# Designing an antibody Fv against a Salipiger ArsR family regulator

The target is an ArsR family transcriptional regulator from Salipiger, possibly just one domain of it.

Target sequence: MSYAEELREHARIAILRLLDDAPRYTSNVSMMTDLLRAYGIGYTRDQVTGEVHWLREQGLVTTEDHVGFLVVTATVRGLEVAQGVITYPGVQRPRPRG

The site includes helical residues L18, D20, D21, S30, M31, D34, L35, A38, Y39 and R45. Strands contribute T26, S27, N28, F69 and V71, and loops add A22, P23, Y25, V67 and G68.

Starting Fv, the first lead: VH: EVQLQESGPGLVKPSETLSLTCTVSGDSINNSLWNWIRQPPGRALEWMGYIFSSRLTNYSLSLRSRITISRDTSKNQYSLRLSSVTAADTAMYYCALTDVLRQIFSYWGQGTTVTVSS VL: DIVLTQSPSSLSASVGDRVTITCRASESVNDGGNELLHWFQQKPGKAPKLLIYLASTLESGVPSRFSGSGSGTDFTLTISSLQPEDFATYYCQQHVSFPYTFGQGTKLEIK

A model of the two together, with the target as the first chain:
């Protein structure tokens, strides 16, 4: 697995964990971009958007466009991946919550 | 509906630690970004940092070495500790909640004045 | 850090006047088509009160004499007919990236 793919898998789990901690498991790409920087993930908004769409294609999140905000909600399956209940190819296994 | 109230000592000696608590009522404490913002007398507002969930914090660079924000979900409270204070830390201190969907400071406490003086 | 520069720093005006306050950001505050630039009113001894969010959207309960406009780096708050309760300090604030920053404020006083 390439370094670039490892980074994408790490970003995917970080997104799911942020959604698990968010009100109604929902956030938007702009806020998630800022929050991911607090996790040490310096992704651009476009990179975050790309991973959100990948997660949507897998059924791990849903998306909705609200007046230029891309709103993202974790699905039940996405939450199970975030919590470590299941593993998913292309998503890094979550770290224990501290 | 949501109400925020700051509490803590109004006077702190130089070199000691400033410690404040924000009590949040009227909403679930587990689901909001929780900020501290301060305003020195006659000066602009300064965002100090936030805590998201129980563990994820982000602090302004200028304060990072001295600031700790922590959250007690069992008491609907979060706190600010600012170590090694000087007269420059004299300010009105506000707690505020971020609406993560609109990305705004949507609820503010009344503020509490902290004076750093011998 | 995104620096927000307000102009003027202070002004005197009379009730009924049209007032315009500007805010310039050191870099774009646009994110995904939204301008993450907000306007707050603050009266002495009180917490800031949200007036306008996303550059131009009026907060619920705020009088329609307040309006906002602008994009990218240049933003304007307008009070179309000044009322006695509008004498306050006004701040712009960006929420596009850390650290979240405020303008230095514009103090609006009675002439």
């Amino acid at each position: 697995m390439s370094y670039a793919e490892e980074l994408r898998e790490h970003a995917r789990i970080a997104i799911l964990r942020l959604l698990d901690d968010a009100p109604r498991y929902t956030s938007n790409v702009s806020m998630m971009t800022d929050l991911l920087r607090a996790y040490g993930i310096g992704y651009t908004r476009d990179q975050v958007t790309g991973e959100v769409h990948w997660l949507r294609e897998q059924g791990l999140v849903t998306t909705e466009d609200h007046v230029g905000f891309l709103v993202v909600t974790a699905t039940v399956r996405g939450l199970e991946v975030a919590q470590g209940v299941i593993t998913y190819p292309g998503v890094q296994r979550p770290r224990p919550r501290g | 509906e949501v109400q925020l109230q700051e509490s803590g000592p109004g006077l702190v000696k130089p070199s000691e630690t400033l410690s404040l608590t924000c009590t949040v009522s009227g909403d679930s404490i587990n689901n909001s970004l929780w900020n501290w913002i301060r305003q020195p007398p006659g000066r602009a507002l300064e965002w100090m940092g936030y805590i998201f969930s129980s563990r994820l914090t982000n602090y302004s660079l200028s304060l990072r070495s001295r600031i700790t924000i922590s959250r007690d979900t069992s008491k609907n409270q979060y706190s600010l500790r600012l170590s090694s204070v000087t007269a420059a830390d004299t300010a009105m201190y506000y707690c505020a909640l971020t609406d993560v969907l609109r990305q705004i400071f949507s609820y503010w406490g009344q503020g509490t004045t902290v004076t750093v003086s011998s | 850090d995104i620096v927000l520069t307000q102009s003027p720093s202070s002004l005197s005006a009379s009730v009924g006047d049209r007032v315009t306050i500007t805010c310039r950001a050191s870099e774009s505050v646009n994110d995904g088509g939204n301008e993450l630039l907000h306007w707050f009113q603050q009266k002495p001894g009180k917490a800031p009160k949200l007036l306008i969010y996303l550059a131009s959207t009026l907060e619920s309960g705020v009088p329609s004499r307040f309006s906002g406009s602008g994009s990218g780096t240049d933003f304007t708050l307008t009070i179309s007919s000044l009322q006695p309760e509008d004498f306050a300090t006004y701040y712009c604030q960006q929420h596009v990236s850390f650290p979240y920053t405020f303008g230095q404020g514009t103090k609006l006083e009675i002439k």

HC and LC mark the binder's heavy and light chains, each numbered sequentially; unprefixed residues belong to the target. All structures and binding effects here are model predictions, not experimental findings.

## HC Q103R

What follows when arginine replaces this CDR-H3 glutamine?

Result: Predicted binding is much weaker, and the starting design remains the lead. The glutamine rests against target S30 and M31. With arginine, the complex cannot be modelled reliably, so the cause is uncertain.

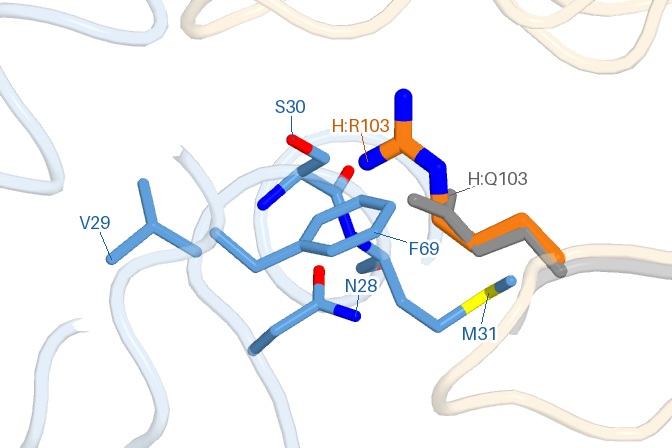
HC Q103R, overlaid on the earlier pose near target N28, V29, S30, M31 and F69, with the old side chain gray, the new one orange and target residues blue. These views use one predicted model apiece and draw its polar contacts as dashes; a bond that most other predictions lack is treated as absent in the text.

## LC G32A + LC Y100L

How do a CDR-L1 alanine and a CDR-L3 leucine fare together?

Result: Computed binding goes down, and neither is kept. The original glycine grazes target R45 and G68, and the tyrosine grazes M31 and D34. The candidate has no dependable pose, and neither mutation can be singled out.

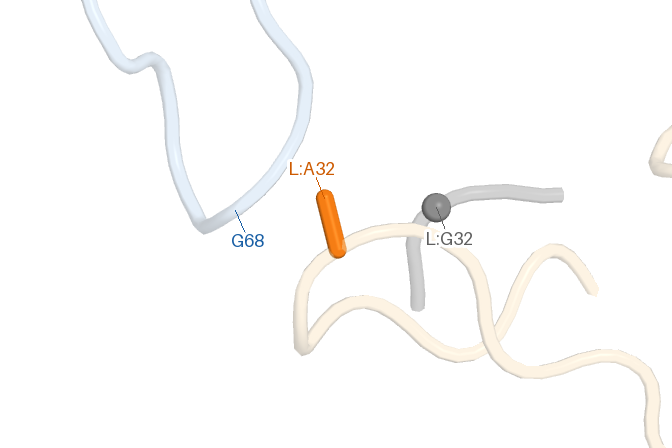
LC G32A beside target G68.

## LC N34D

What does changing this CDR-L1 amide to an acid do?

Result: The predicted effect is strongly negative, so asparagine stays. It hydrogen-bonds to the backbone of target V67 and lies against F69. The candidate's placement is unreliable, but a plausible explanation is that aspartate cannot donate that bond.

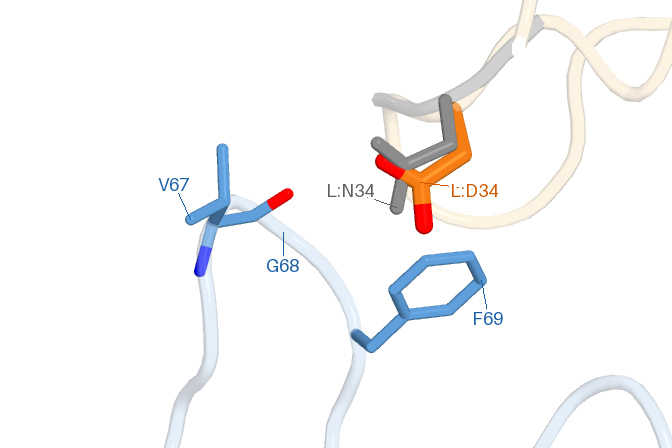
LC N34D, overlaid on the earlier pose near target V67, G68 and F69.

## HC N31R + HC V100I + HC Q103K

What comes of one mutation in CDR-H1 and two in CDR-H3?

Result: Predicted binding is much stronger, and this candidate becomes the current lead. HC N31 touched only target P23, whereas the longer arginine stretches along D21, A22, P23 and Y25 and hydrogen-bonds to the D20 backbone. HC I100 keeps valine's M31 contact and backbone bond to N28, and also reaches S27.

HC K103 preserves the S30 and M31 contacts, adding a hydrogen bond to S30 and a salt bridge to D34. Elsewhere, LC N34 gains a bond to the G68 backbone, and LC D31 loses its packing against S30. All three mutations could contribute.

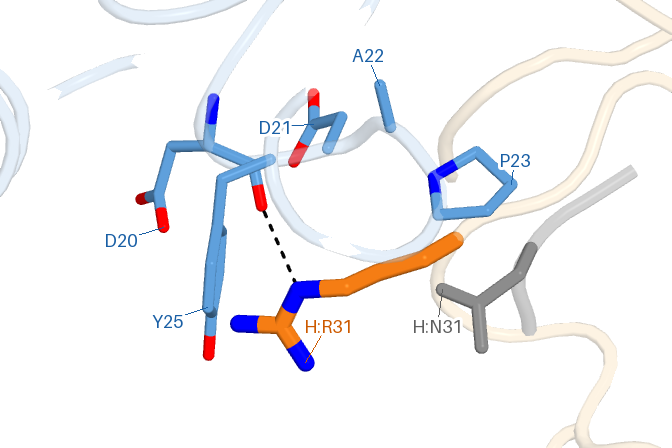
HC N31R with target D20, D21, A22, P23 and Y25.

## HC F52L

How does leucine compare with phenylalanine in CDR-H2?

Result: The mutation is predicted to weaken binding and is dropped. The ring covers target L18, D21, A22 and L35, while leucine only skims L18 and D21. This largely hydrophobic patch seems to need the broader side chain.

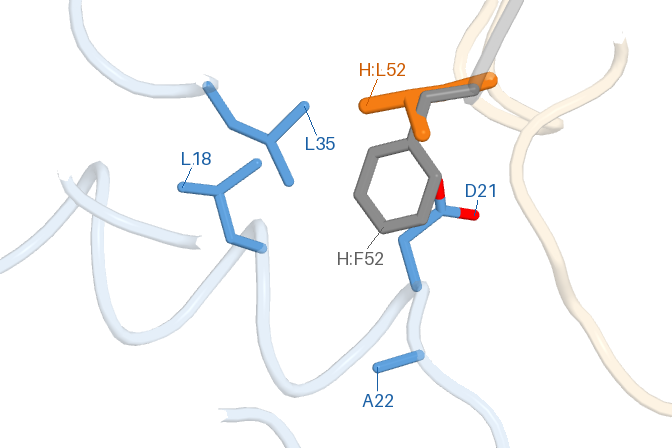
HC F52L with target L18, D21, A22 and L35.

## HC R55G + HC K103R + LC V96D

What is the joint effect of these CDR-H2, CDR-H3 and CDR-L3 mutations?

Result: Computed binding falls sharply, and the current lead stands. In the lead, HC R55 sits near the like-charged target R95, HC K103 bonds to S30 and D34, and LC V96 brushes D34. No trustworthy pose emerges for the candidate. Arginine at HC 103 is a suspect, given its earlier showing, but is not isolated here.

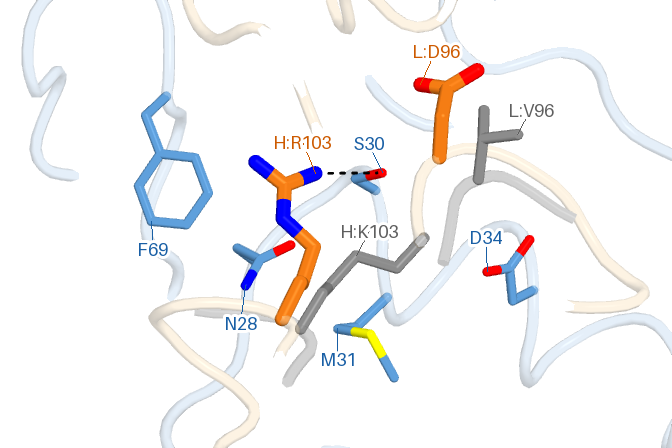
HC K103R and LC V96D with target N28, S30, M31, D34 and F69.

## HC R55K

Does it matter which basic residue occupies this CDR-H2 position?

Result: Predicted binding is about the same, so arginine stays. Lysine loses the closeness to target R95 and makes no consistent contact, suggesting that this possible repulsion matters little.

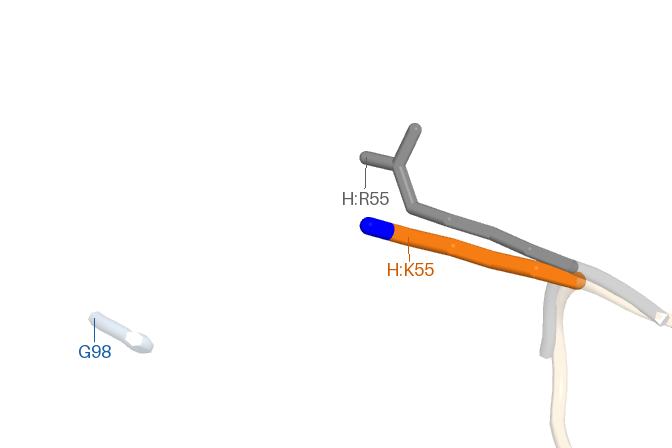
HC R55K near target G98.

## LC D31F

What happens when a CDR-L1 acid becomes aromatic?

Result: Computed binding hardly moves, and the mutation is not adopted. Aspartate's hydrogen bond to target S30 and salt bridge to R45 give way to ring contacts with V29, S30, T33 and R45. LC N34 loses its G68 bond, and LC L54 leaves F69. Gains and losses may cancel.

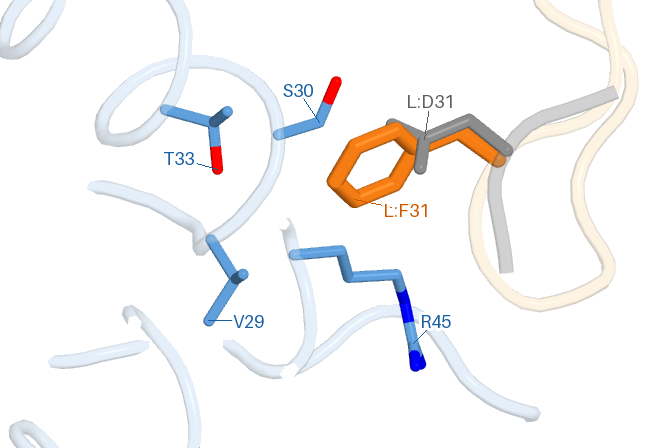
LC D31F with target V29, S30, T33 and R45.

## HC S53G

What does removing this CDR-H2 side chain do?

Result: The predicted effect is positive, making this the current lead. Serine and glycine both make only glancing contact with target D21, so contacts do not explain the gain. Glycine's backbone freedom may help the loop settle.

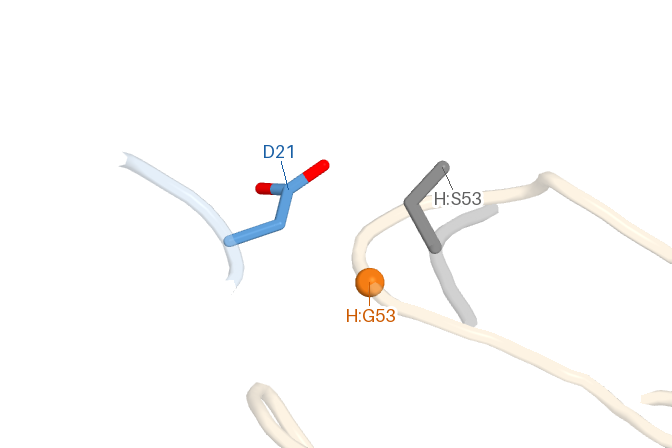
HC S53G beside target D21.

## HC N30G

How does glycine fare at this CDR-H1 position?

Result: Predicted binding is essentially unchanged, and asparagine is retained. Its faint contact with target D21 disappears, apparently at little cost.

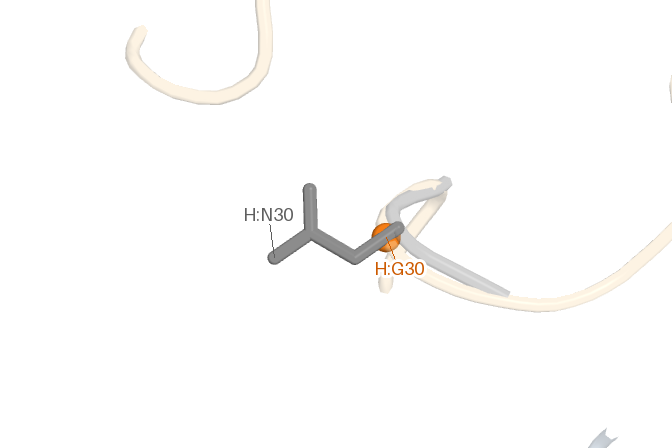
HC N30G, with no target residue close enough to draw.

## HC S54K + HC I100V + LC F98L

What do these substitutions in CDR-H2, CDR-H3 and CDR-L3 add up to?

Result: The candidate is inferior by the score and is set aside. HC K54, like serine, only brushes target D21. HC V100 holds N28 and M31 but gives up isoleucine's contacts with P23 and S27. LC F98 lay against D34, whereas leucine just skims D34 and R37. HC R31 also loses P23. Looser packing is a likely cause, though no single mutation can be blamed.

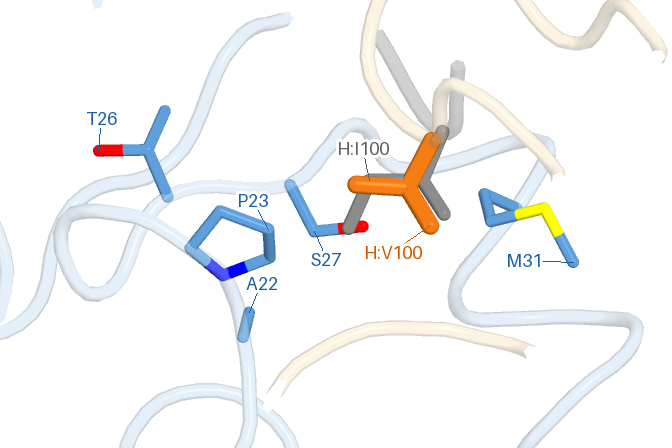
HC I100V with target A22, P23, T26, S27 and M31.

## HC N58D + LC V96D

What is the effect of adding aspartates to CDR-H2 and CDR-L3?

Result: Computed binding goes up, and the pair joins the current lead. Where valine grazed target D34, LC D96 forms a salt bridge with R45, and LC D31 loses its own bridge to that residue. HC D58 touches A38 more lightly than asparagine did. HC L33 gains contact with L35, while HC K103 now lies near the like-charged R45.

The new bridge may drive the gain, but neither mutation is tested alone. LC V96D also appeared in a much poorer candidate, a reminder that a combination's result need not apply to each part.

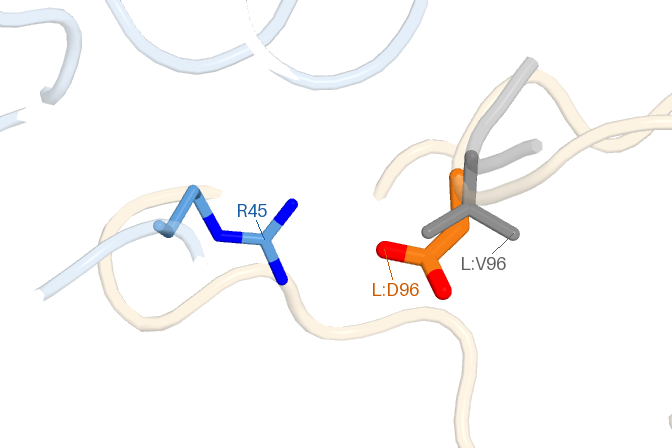
LC V96D with target R45.

## HC Y50R + LC L36N

What happens with arginine in CDR-H2 and asparagine in CDR-L1?

Result: Predicted binding is far weaker, and both are discarded. HC 50 trades tyrosine's contact with target L35 for a salt bridge to D34, and LC 36 loses leucine's contact with F69. HC K103 loses its D34 bridge and its bond to the S30 backbone, and LC N34 loses its V67 bond. HC S54 gains a hydrogen bond to D21. The arginine appears to displace an existing bridge, while two hydrophobic contacts are lost.

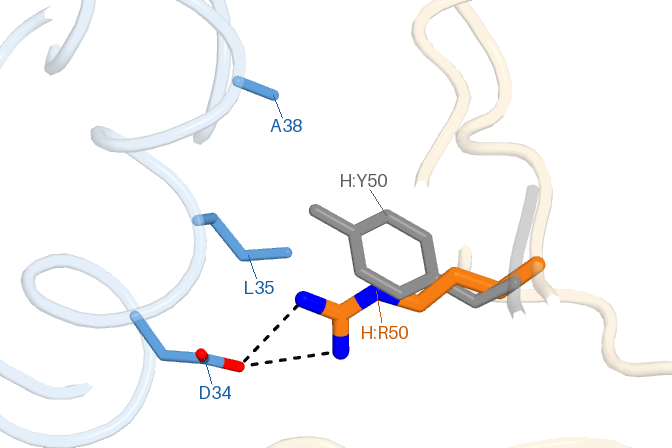
HC Y50R with target D34, L35 and A38.

## HC G53L + HC K103G

How does a CDR-H2 leucine combine with a CDR-H3 glycine?

Result: The predicted effect is strongly negative, leaving the current lead in place. The candidate cannot be positioned with confidence. Glycine cannot supply lysine's side-chain bonds to target S30 and D34, and leucine may crowd the loop beside D21. Either could be responsible.

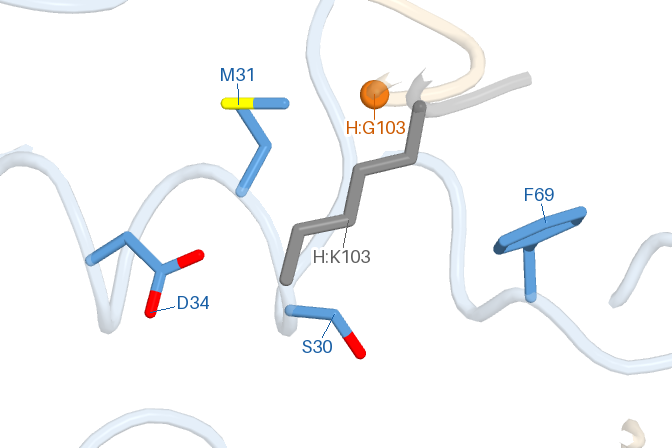
HC K103G with target S30, M31, D34 and F69.

## HC S32R + HC K103R + LC E35N

What follows from changing CDR-H1, CDR-H3 and CDR-L1 in this way?

Result: Computed binding goes down, so none is carried forward. HC 32 exchanges a backbone-to-backbone hydrogen bond with target D21 for contact with P23. LC 35 makes no lasting contact as either residue. LC D31 regains its R45 bridge, and LC N34 loses its packing against G68.

HC R103 reproduces all of lysine's contacts, so arginine can fit here, and its earlier results cannot simply be put down to size. The lost D21 bond may explain this decline.

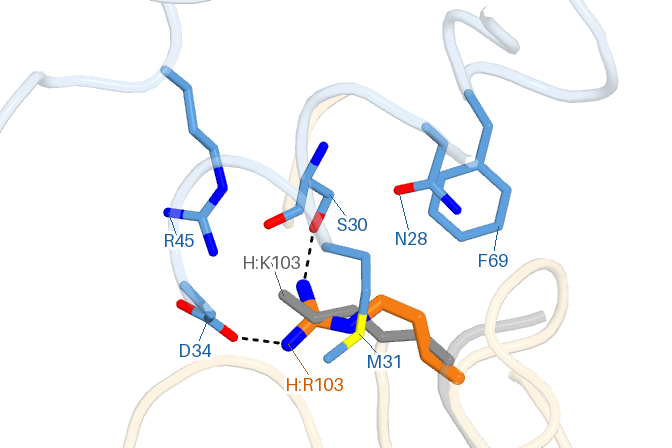
HC K103R with target N28, S30, M31, D34, R45 and F69.

## The best design

The best design carries HC N31R + HC S53G + HC N58D + HC V100I + HC Q103K + LC V96D. Its predicted binding is much stronger than the starting design's, and its interface is modelled with confidence.

Final sequence: VH: EVQLQESGPGLVKPSETLSLTCTVSGDSINRSLWNWIRQPPGRALEWMGYIFGSRLTDYSLSLRSRITISRDTSKNQYSLRLSSVTAADTAMYYCALTDILRKIFSYWGQGTTVTVSS VL: DIVLTQSPSSLSASVGDRVTITCRASESVNDGGNELLHWFQQKPGKAPKLLIYLASTLESGVPSRFSGSGSGTDFTLTISSLQPEDFATYYCQQHDSFPYTFGQGTKLEIK

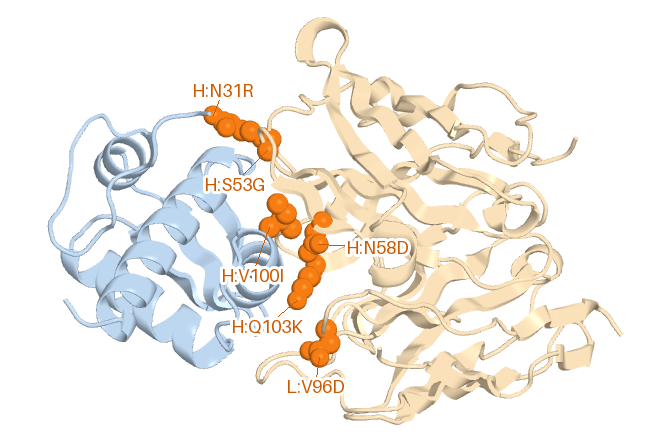
The whole final complex, with the target pale blue, the binder pale orange and side chains that differ from the start as orange spheres.

## What this target wants

The predictions favor hydrophobic cover around target L18, M31, L35, A38 and Y39, supplied by HC L33, HC Y50, HC F52 and HC L56, with an aromatic ring preferred at HC 52. HC I100 and HC L101 lie along the T26–N28 strand and bond to N28 through their backbones, while LC L36 and LC L54 cover F69.

Among polar contacts, they favor a lysine at HC 103 for target S30 and D34, a long arginine at HC 31 along D20–Y25, and an acid at LC 96 facing R45, although each arrived in a combination. They also favor an amide at LC 34 for the V67 backbone, glycine at HC 53, and keeping HC S32's backbone bond to D21. HC 30, HC 55 and LC 31 tolerate the substitutions tried.

The predictions argue against an acid at LC 34, shrinking the well-packed side chains, and sacrificing hydrophobic contacts to give D34 another basic partner. Every candidate with arginine or glycine at HC 103 trails its lead in computed binding.